The target, AmmeMemoRadiSam system protein A from Calditrichota: MFGKRRADSLSKEDQQTLLKLAREAIEARLRGEPIPVVETDSPRLREHRGVFVTLKVDHHLRGCIGMLNADRPLVETVGEIAAAAAFQDPRFPPLSPDELPQVSIEISVLAPLKRVSSVKKIKVRRDGLLIKKGRAQGVLLPQVASKNRWNRKTFLENACLKAGLEKDAWTEPEVEIMTFTAQVFEEKRNH

The starting design, a 93-residue minibinder: GVVVDNVDEIYDEVARLVQEGPEAFEELLEYARAQGLEIEESEAGLTLVTIRYKDEESDDPDAIIAIIFLFDPNGNFVLLMIEKGGNPILRSY

The predicted pose of the binder on its target:
């Protein structure tokens, strides 16, 4: 059975709009200018969706910032998030103008988070995880389990470790487990 | 904790110490204390270091932005969160 487009899927045009906005926001911030405001009639770009922007240089992480829950439309948030990934990820110095030509941009747009009633319902390689205990939070995107060939237990353990928790914390009743799916798209390599 | 008026300077120094790795964690805590930053430990042994500053773009003159750095018990950086009015708006991954 050949699939229909998922109800929450962004079109290729919407994907390009977000990728362009992300790059333009980084460029504007490097010039000391306001992030551009984009008007759109696209219903998908007006949705309140979680989103992460990942910057890579030579296939290595250069910054990754996002929001799990959004109270504003995608088209209004993605530029701010892209700028944060470039300049406010404390693992890295602020992006320099010399680095920008080498940057590739990847955007992950999240479907709504769903609380899990049973860990057996987690679809490894298709679901991302959020593990939450008080202020501790750990997020793993779906592709992380695929790249590492993890089973469900290992996926849960690593989400706990990502939150700074013991690897078996997911068994505790006070730990909240949520899943989400993501649509991931990136710039073409000639940017 | 203290509401700072030099957030860029403080953020830059905290981030520099994060980039030095867990060996610099005690130096980071000393810096945070010297700046009057809120330092909180959770029941799981996590440490939160919070920079609070005025939201100059808000209509509310008392609006505060919090930049929260989370560390594991070994001093490894775990997560950056940014909150407005206590609501998370951004996080690192």
């Amino acid at each position: 059975m050949f699939g229909k487009r998922r109800a929450d899927s962004l079109s290729k045009e919407d994907q390009q709009t977000l990728l362009k906005l992300a790059r333009e926001a980084i460029e504007a911030r490097l010039r000391g200018e306001p992030i551009p405001v984009v008007e759109t009639d696209s219903p998908r770009l007006r949705e309140h969706r979680g989103v992460f922007v990942t910057l890579k240089v030579d296939h290595h992480l250069r910054g990754c910032i996002g929001m799990l829950n959004a109270d504003r439309p995608l088209v209004e948030t993605v530029g701010e998030i892209a700028a944060a990934a470039a300049f406010q990820d404390p693992r890295f110095p602020p992006l320099s103008p010399d680095e920008l030509p080498q940057v590739s941009i990847e955007i992950s747009v999240l479907a709504p988070l769903k609380r899990v009633s049973s860990v057996k319902k987690i679809k490894v390689r298709r679901d991302g995880l959020l593990i939450k205990k008080g202020r501790a939070q750990g997020v793993l995107l779906p592709q992380v389990a695929s790249k590492n060939r993890w089973n469900r237990k290992t996926f849960l353990e690593n989400a706990c470790l990502k939150a700074g928790l013991e690897k078996d914390a997911w068994t505790e009743p006070e730990v909240e487990i949520m899943t989400f799916t993501a649509q991931v798209f990136e710039e073409k390599r000639n940017h | 904790g203290v509401v700072v008026d030099n957030v860029d300077e403080i953020y830059d120094e905290v981030a520099r110490l994060v980039q030095e790795g867990p060996e610099a964690f005690e130096e980071l805590l000393e810096y945070a204390r010297a700046q009057g930053l809120e330092i909180e430990e959770s029941e799981a042994g996590l440490t939160l270091v919070t920079i609070r500053y005025k939201d100059e773009e808000s209509d509310d003159p008392d609006a505060i932005i919090a930049i929260i750095f989370l560390f594991d018990p070994n001093g490894n950086f775990v997560l950056l969160m940014i909150e407005k009015g206590g609501n998370p708006i951004l996080r690192s991954y």

The site had three parts. The target's Gln88–Phe92 stretch, centered on Pro90, met the binder's first helix and its Phe69, Phe77 and Leu80. The target's Cys64–Gly66 strand paired with the binder's C-terminal backbone, beside a greasy patch around target Phe52 and Val139. Target Arg135 formed salt bridges with binder Glu40 and Glu83. None of these binders was made or assayed; structures and outcomes alike were computed. All changes below are in the binder.

With Glu40→Arg/Arg91→Ile applied, binding was predicted to weaken relative to the starting design. Position 40 traded its salt bridge with target Arg135 for a positive charge beside it, a likely source of repulsion. Binder Ile91 kept the backbone hydrogen bond to target Gly66 and the contact with Leu68, but no longer rested against Phe52 or Val139.

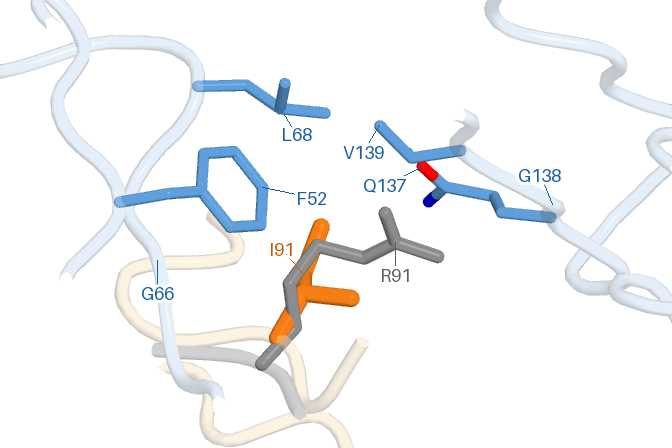
Arg91→Ile near target Phe52, Gly66, Leu68 and Val139, with the old side chain gray, the new one orange and target residues blue. These views use one predicted model apiece and draw its polar contacts as dashes; only those that persist from model to model count as bonds in the text.

Modeled binding deteriorated after Leu70→Ile/Phe77→Asn. The Phe77 ring had lain against target Pro90 and Arg91, which the small, polar asparagine only grazed. Position 70 had little contact to lose, so the missing ring seemed the likelier cause, though binder Glu83 also lost its salt bridge to target Arg135.

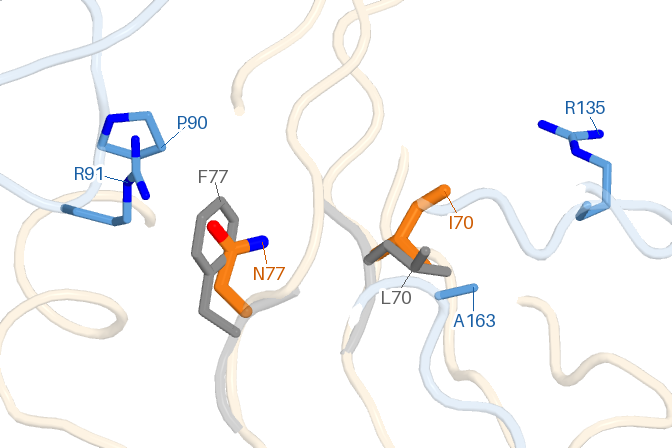
Leu70→Ile/Phe77→Asn with target Pro90, Arg91, Arg135 and Ala163.

Phe77→Ile/Tyr93→Arg came out as a large predicted impairment. Binder Tyr93 had nestled among target Phe52, Cys64, Val139, Leu140 and Leu141, hydrogen bonding to the Leu141 backbone. The variant could not be placed reliably, leaving no new contacts to read, but a charge would plausibly suit that mostly nonpolar pocket poorly.

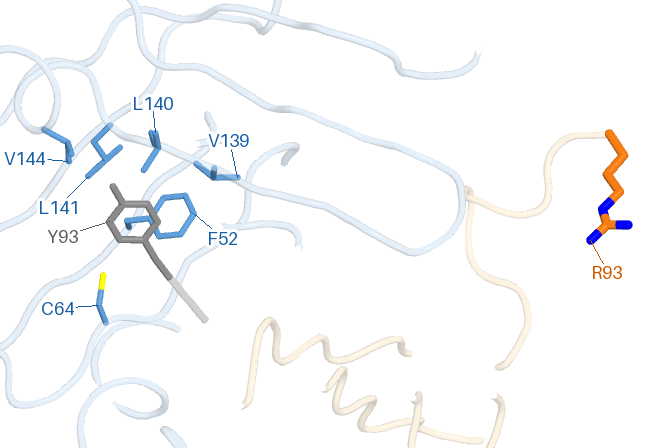
Tyr93→Arg overlaid on the earlier pose, among target Phe52, Cys64, Val139 and Leu141.

The Ala15→Ile/Tyr93→Glu variant's affinity was estimated to be far below that of the current lead, still the starting design. Again no dependable complex emerged. Burying a negative charge at 93 may have been as costly as burying a positive one, and isoleucine may have crowded target Pro90 where alanine had fitted.

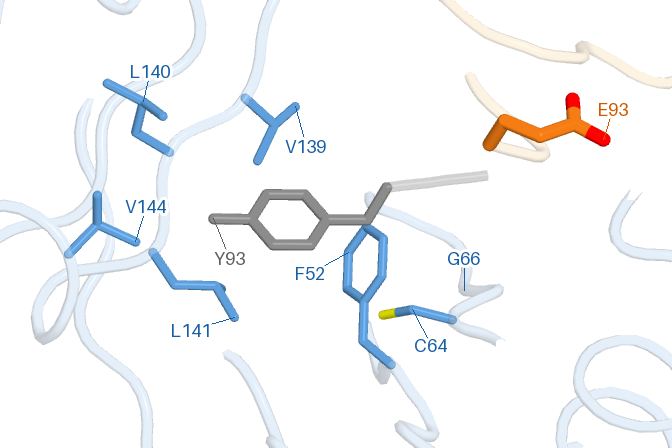
Tyr93→Glu overlaid on the earlier pose, among target Phe52, Cys64, Val139 and Leu141.

Variant Glu40→Pro/Met81→Gln behaved in the model much like the current lead and was not kept. Position 40 lost its salt bridge to target Arg135, binder Leu48 lost its packing there, and position 81 stayed marginal. That bridge therefore looked dispensable, suggesting that Glu40→Arg/Arg91→Ile had suffered from more than its removal.

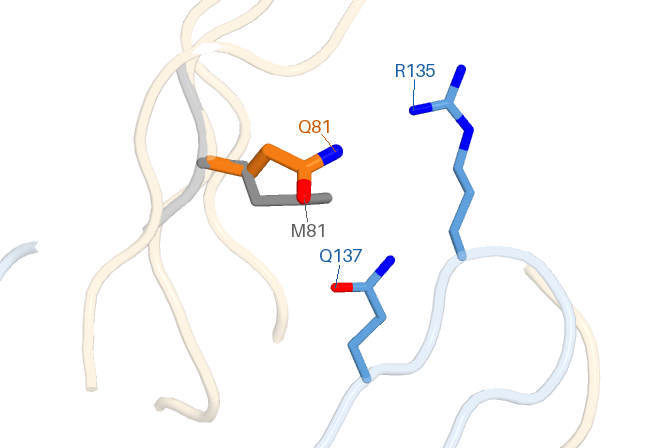
Met81→Gln beside target Arg135 and Gln137.

With Gln19→Arg/Leu90→Val, binding was predicted to strengthen, and this became the current lead. Like the glutamine, Arg19 lay along target Arg91 and Phe92 and hydrogen bonded to the Phe92 backbone. It gave up the bond to target Pro90 but reached Pro93, perhaps thanks to its longer side chain. Binder Val90 only brushed target Ile65 and Met67, where leucine had packed, and binder Leu79 gained contact with target Gln137. Neither change was tried alone, so the credit could not be divided.

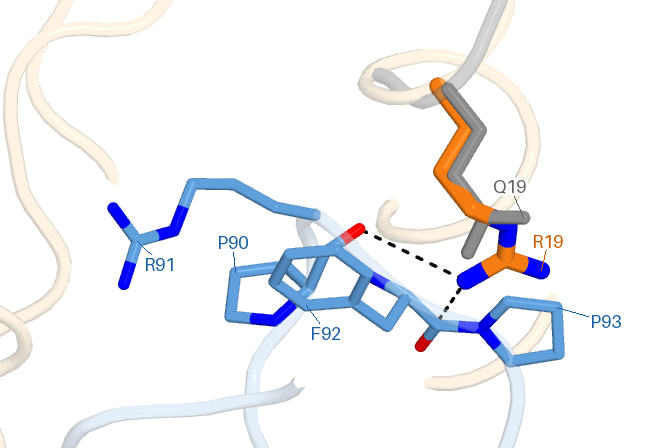
Gln19→Arg along target Pro90, Arg91, Phe92 and Pro93.

Computed binding fell sharply after Arg19→Tyr/Asp72→Gly/Val90→Thr/Tyr93→Arg, and the binder's placement became uncertain. Its Asp72 and Val90 had made little or no contact, whereas its Arg19 had covered the target loop and Tyr93 had filled the pocket. A charge at 93 was again a suspect, though only one of several.

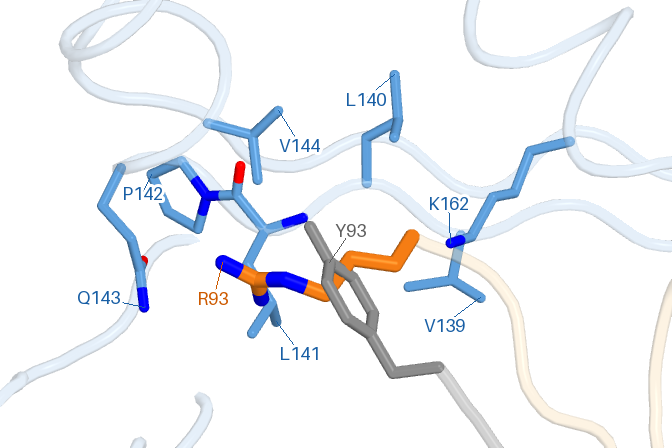
Tyr93→Arg superimposed on the earlier pose, near target Val139, Leu141, Val144 and Lys162.

Ile68→Met/Asp72→Asn/Glu83→Lys/Arg91→Glu amounted to a severe predicted impairment. Lys83 lost the salt bridge to target Arg135. Binder Glu91 retained hydrogen bonds to target Gly66 and Gln137 but shed the packing against Phe52, Leu68 and Val139, probably because glutamate offers less hydrocarbon than arginine's long stem. Contacts at binder positions 68 and 72 stayed negligible.

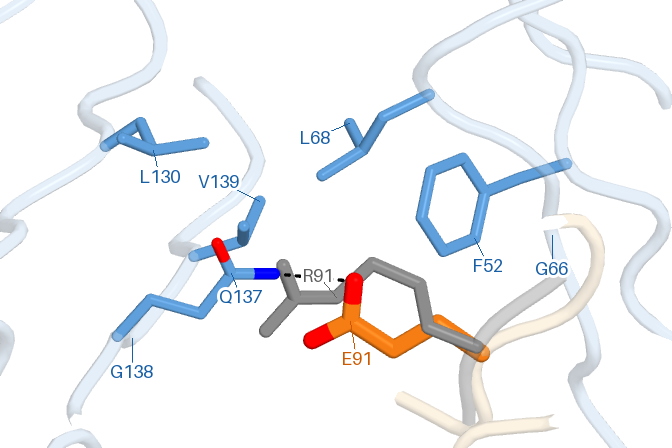
Arg91→Glu with target Phe52, Gly66, Leu68, Gln137 and Val139.

Estimated affinity for Tyr11→Glu/Ala15→Tyr/Phe77→Leu/Ile89→Arg was far lower than the current lead's. Binder Tyr11 had hydrogen bonded to the backbone of target Gln88, Ala15 and Phe77 had flanked target Pro90, and binder Ile89 had been peripheral. No trustworthy arrangement was found, but disturbing so much of the surface around that proline was a plausible cause.

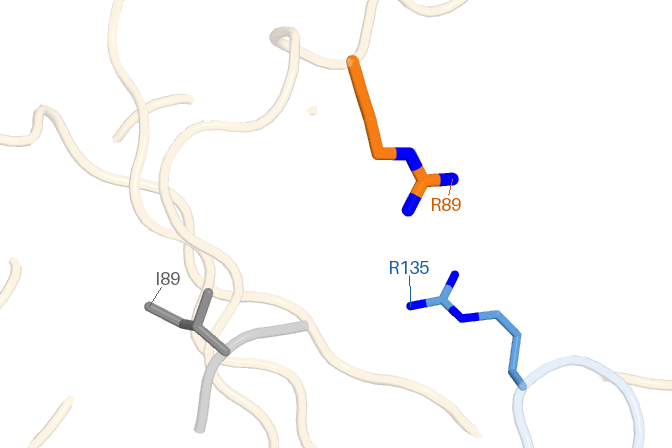
Ile89→Arg superimposed on the earlier pose, with target Arg135.

Variant Tyr11→Leu/Glu83→Ser was modeled as a badly compromised binder. Its position on the target was unresolved, so only chemistry offered a reason: leucine lacks the hydroxyl to bond with target Gln88, and serine lacks the charge to pair with target Arg135.

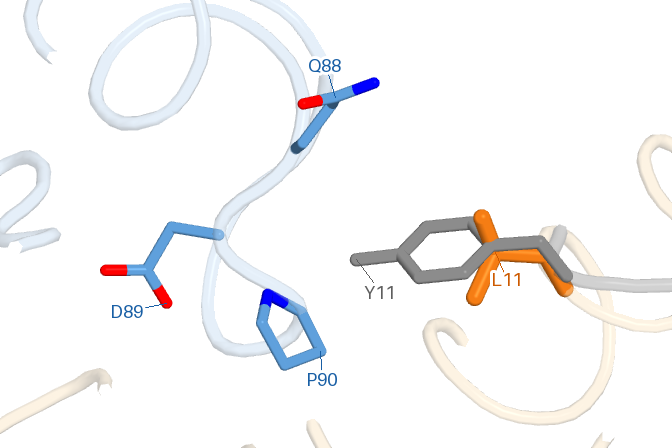
Tyr11→Leu beside target Gln88, Asp89 and Pro90.

Once Leu80→Trp/Pro88→Val was applied, the hold on the target was expected to tighten, and the variant became the current lead. Leu80 had touched target Pro90, while the broad tryptophan ring spanned Ile65, Gln88 and Pro90, plausibly filling space between the target's strand and loop. Binder Val88 only skimmed target Gln137, and binder Val90 now settled against target Ile81. The contacts pointed toward the tryptophan, although it was not isolated.

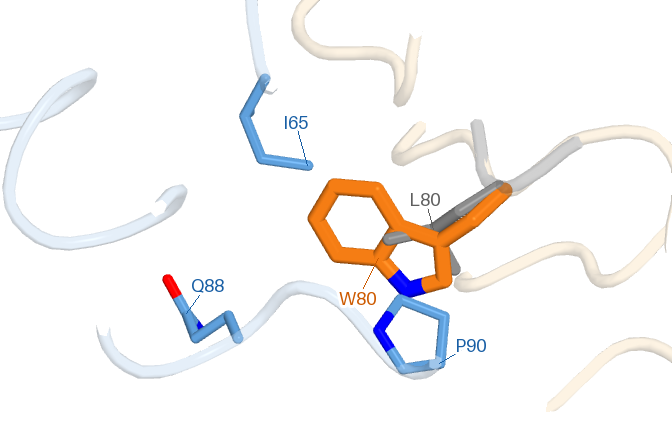
Leu80→Trp with target Ile65, Gln88 and Pro90.

Predicted binding declined after Tyr11→Ser/Leu46→Trp. The short serine lost the hydrogen bond to target Gln88. Trp46 kept contact with target Gly164 but not Ala136, and its bulk may have unsettled the neighborhood: binder Leu48 came off target Arg135, and binder Val78 off target Ala163 and Gly164.

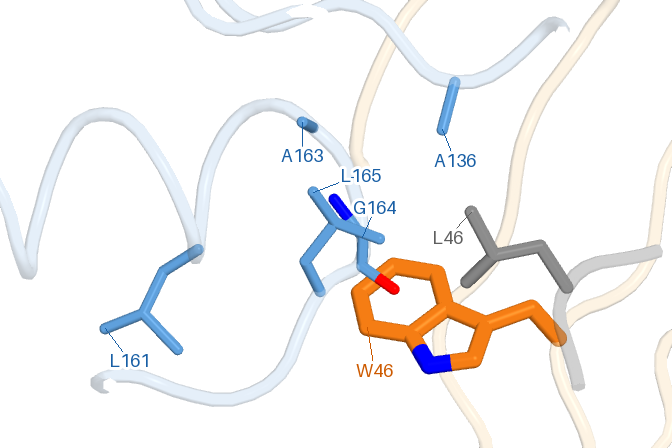
Leu46→Trp near target Ala136, Ala163, Gly164 and Leu165.

Leu46→Ala/Arg91→Ile was computed to be a probable impairment. Alanine gave up most of leucine's contact with target Ala136 and Gly164. Binder Ile91 still met target Phe52, Leu68 and Gly66 but lost the hydrogen bond to Gln137. Elsewhere, binder Arg52 came near the like-charged target Arg135, and the binder's Tyr93 backbone lost its bond to target Arg91.

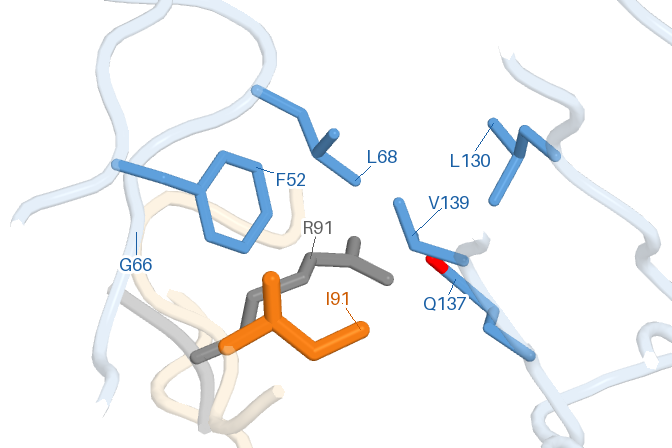
Arg91→Ile with target Phe52, Gly66, Leu68 and Gln137.

The affinity of Ser42→Thr/Leu79→Gln/Arg91→Ile/Tyr93→Gln was estimated to exceed that of the current lead, which it replaced. Gln79 turned a packing contact with target Gln137 into a hydrogen bond to its backbone, and binder Met81 now leaned on that residue too. Ile91 lacked arginine's bond to target Gln137 but covered Val139 as well as Phe52 and Leu68. Gln93 preserved tyrosine's pocket packing and its bond to the target Leu141 backbone, so a ring was apparently unnecessary. Thr42 made no lasting contact. Since Ile91 had also appeared in two losing variants, its value probably depended on the accompanying changes.

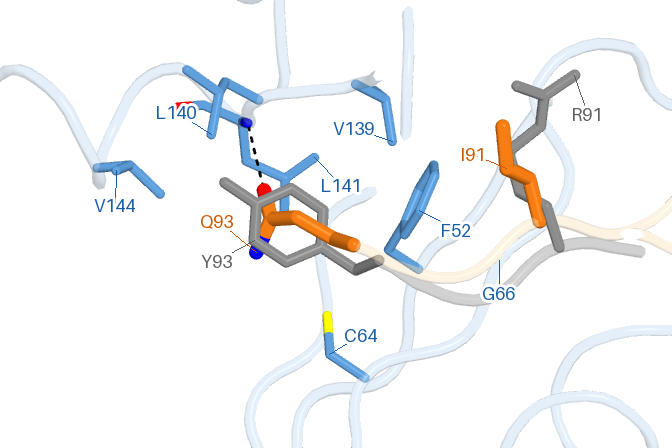
Arg91→Ile/Tyr93→Gln among target Phe52, Cys64, Gly66, Val139 and Leu141.

Variant Ala44→Glu/Gln93→His was predicted to bind about as well as the current lead and was not carried forward. His93 reproduced glutamine's pocket contacts and added a bond from its backbone to target Lys162, while Glu44 gained a salt bridge with target Lys133. The contacts did not explain why these additions brought no benefit.

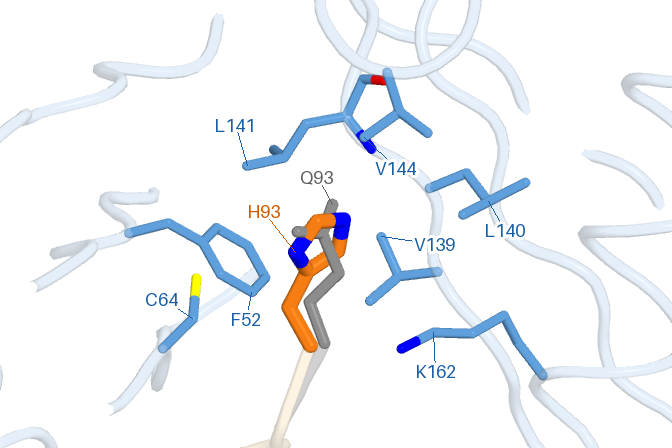
Gln93→His with target Phe52, Cys64, Leu141 and Lys162.

The best design overall carried Gln19→Arg/Ser42→Thr/Leu79→Gln/Leu80→Trp/Pro88→Val/Leu90→Val/Arg91→Ile/Tyr93→Gln. It was predicted to bind far better than the start, with a confidently modeled interface. Its sequence: GVVVDNVDEIYDEVARLVREGPEAFEELLEYARAQGLEIEETEAGLTLVTIRYKDEESDDPDAIIAIIFLFDPNGNFVQWMIEKGGNVIVISQ

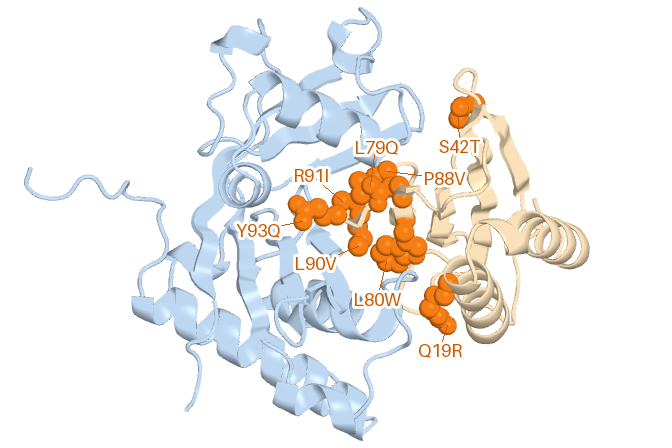
The final complex, with the target pale blue, the binder pale orange and side chains that differ from the start as orange spheres.

For this target, the predictions favored a snug, largely hydrophobic cradle around its Pro90, built from binder Ala15, Val18, Phe69, Phe77 and a large aromatic at 80, with Tyr11 and Arg19 hydrogen bonding to the target backbone on either side. They also favored backbone pairing with target Cys64 and Gly66, supported by ample hydrocarbon at binder position 91 and an uncharged hydrogen-bonding side chain at 93, where tyrosine, glutamine and histidine all served. Around target Arg135, Gln137 and Gly164, the preferred binder had an acid at 83, glutamine at 79 and a medium-sized leucine at 46, while the acid at 40 seemed optional.

Because changes always came in groups, the cautions were inferences too. The predictions argued against arginine or glutamate at binder position 93, glutamate at 91, positive charges facing target Arg135, a much larger or smaller residue at 46, and giving up the binder's rings at 11 and 77.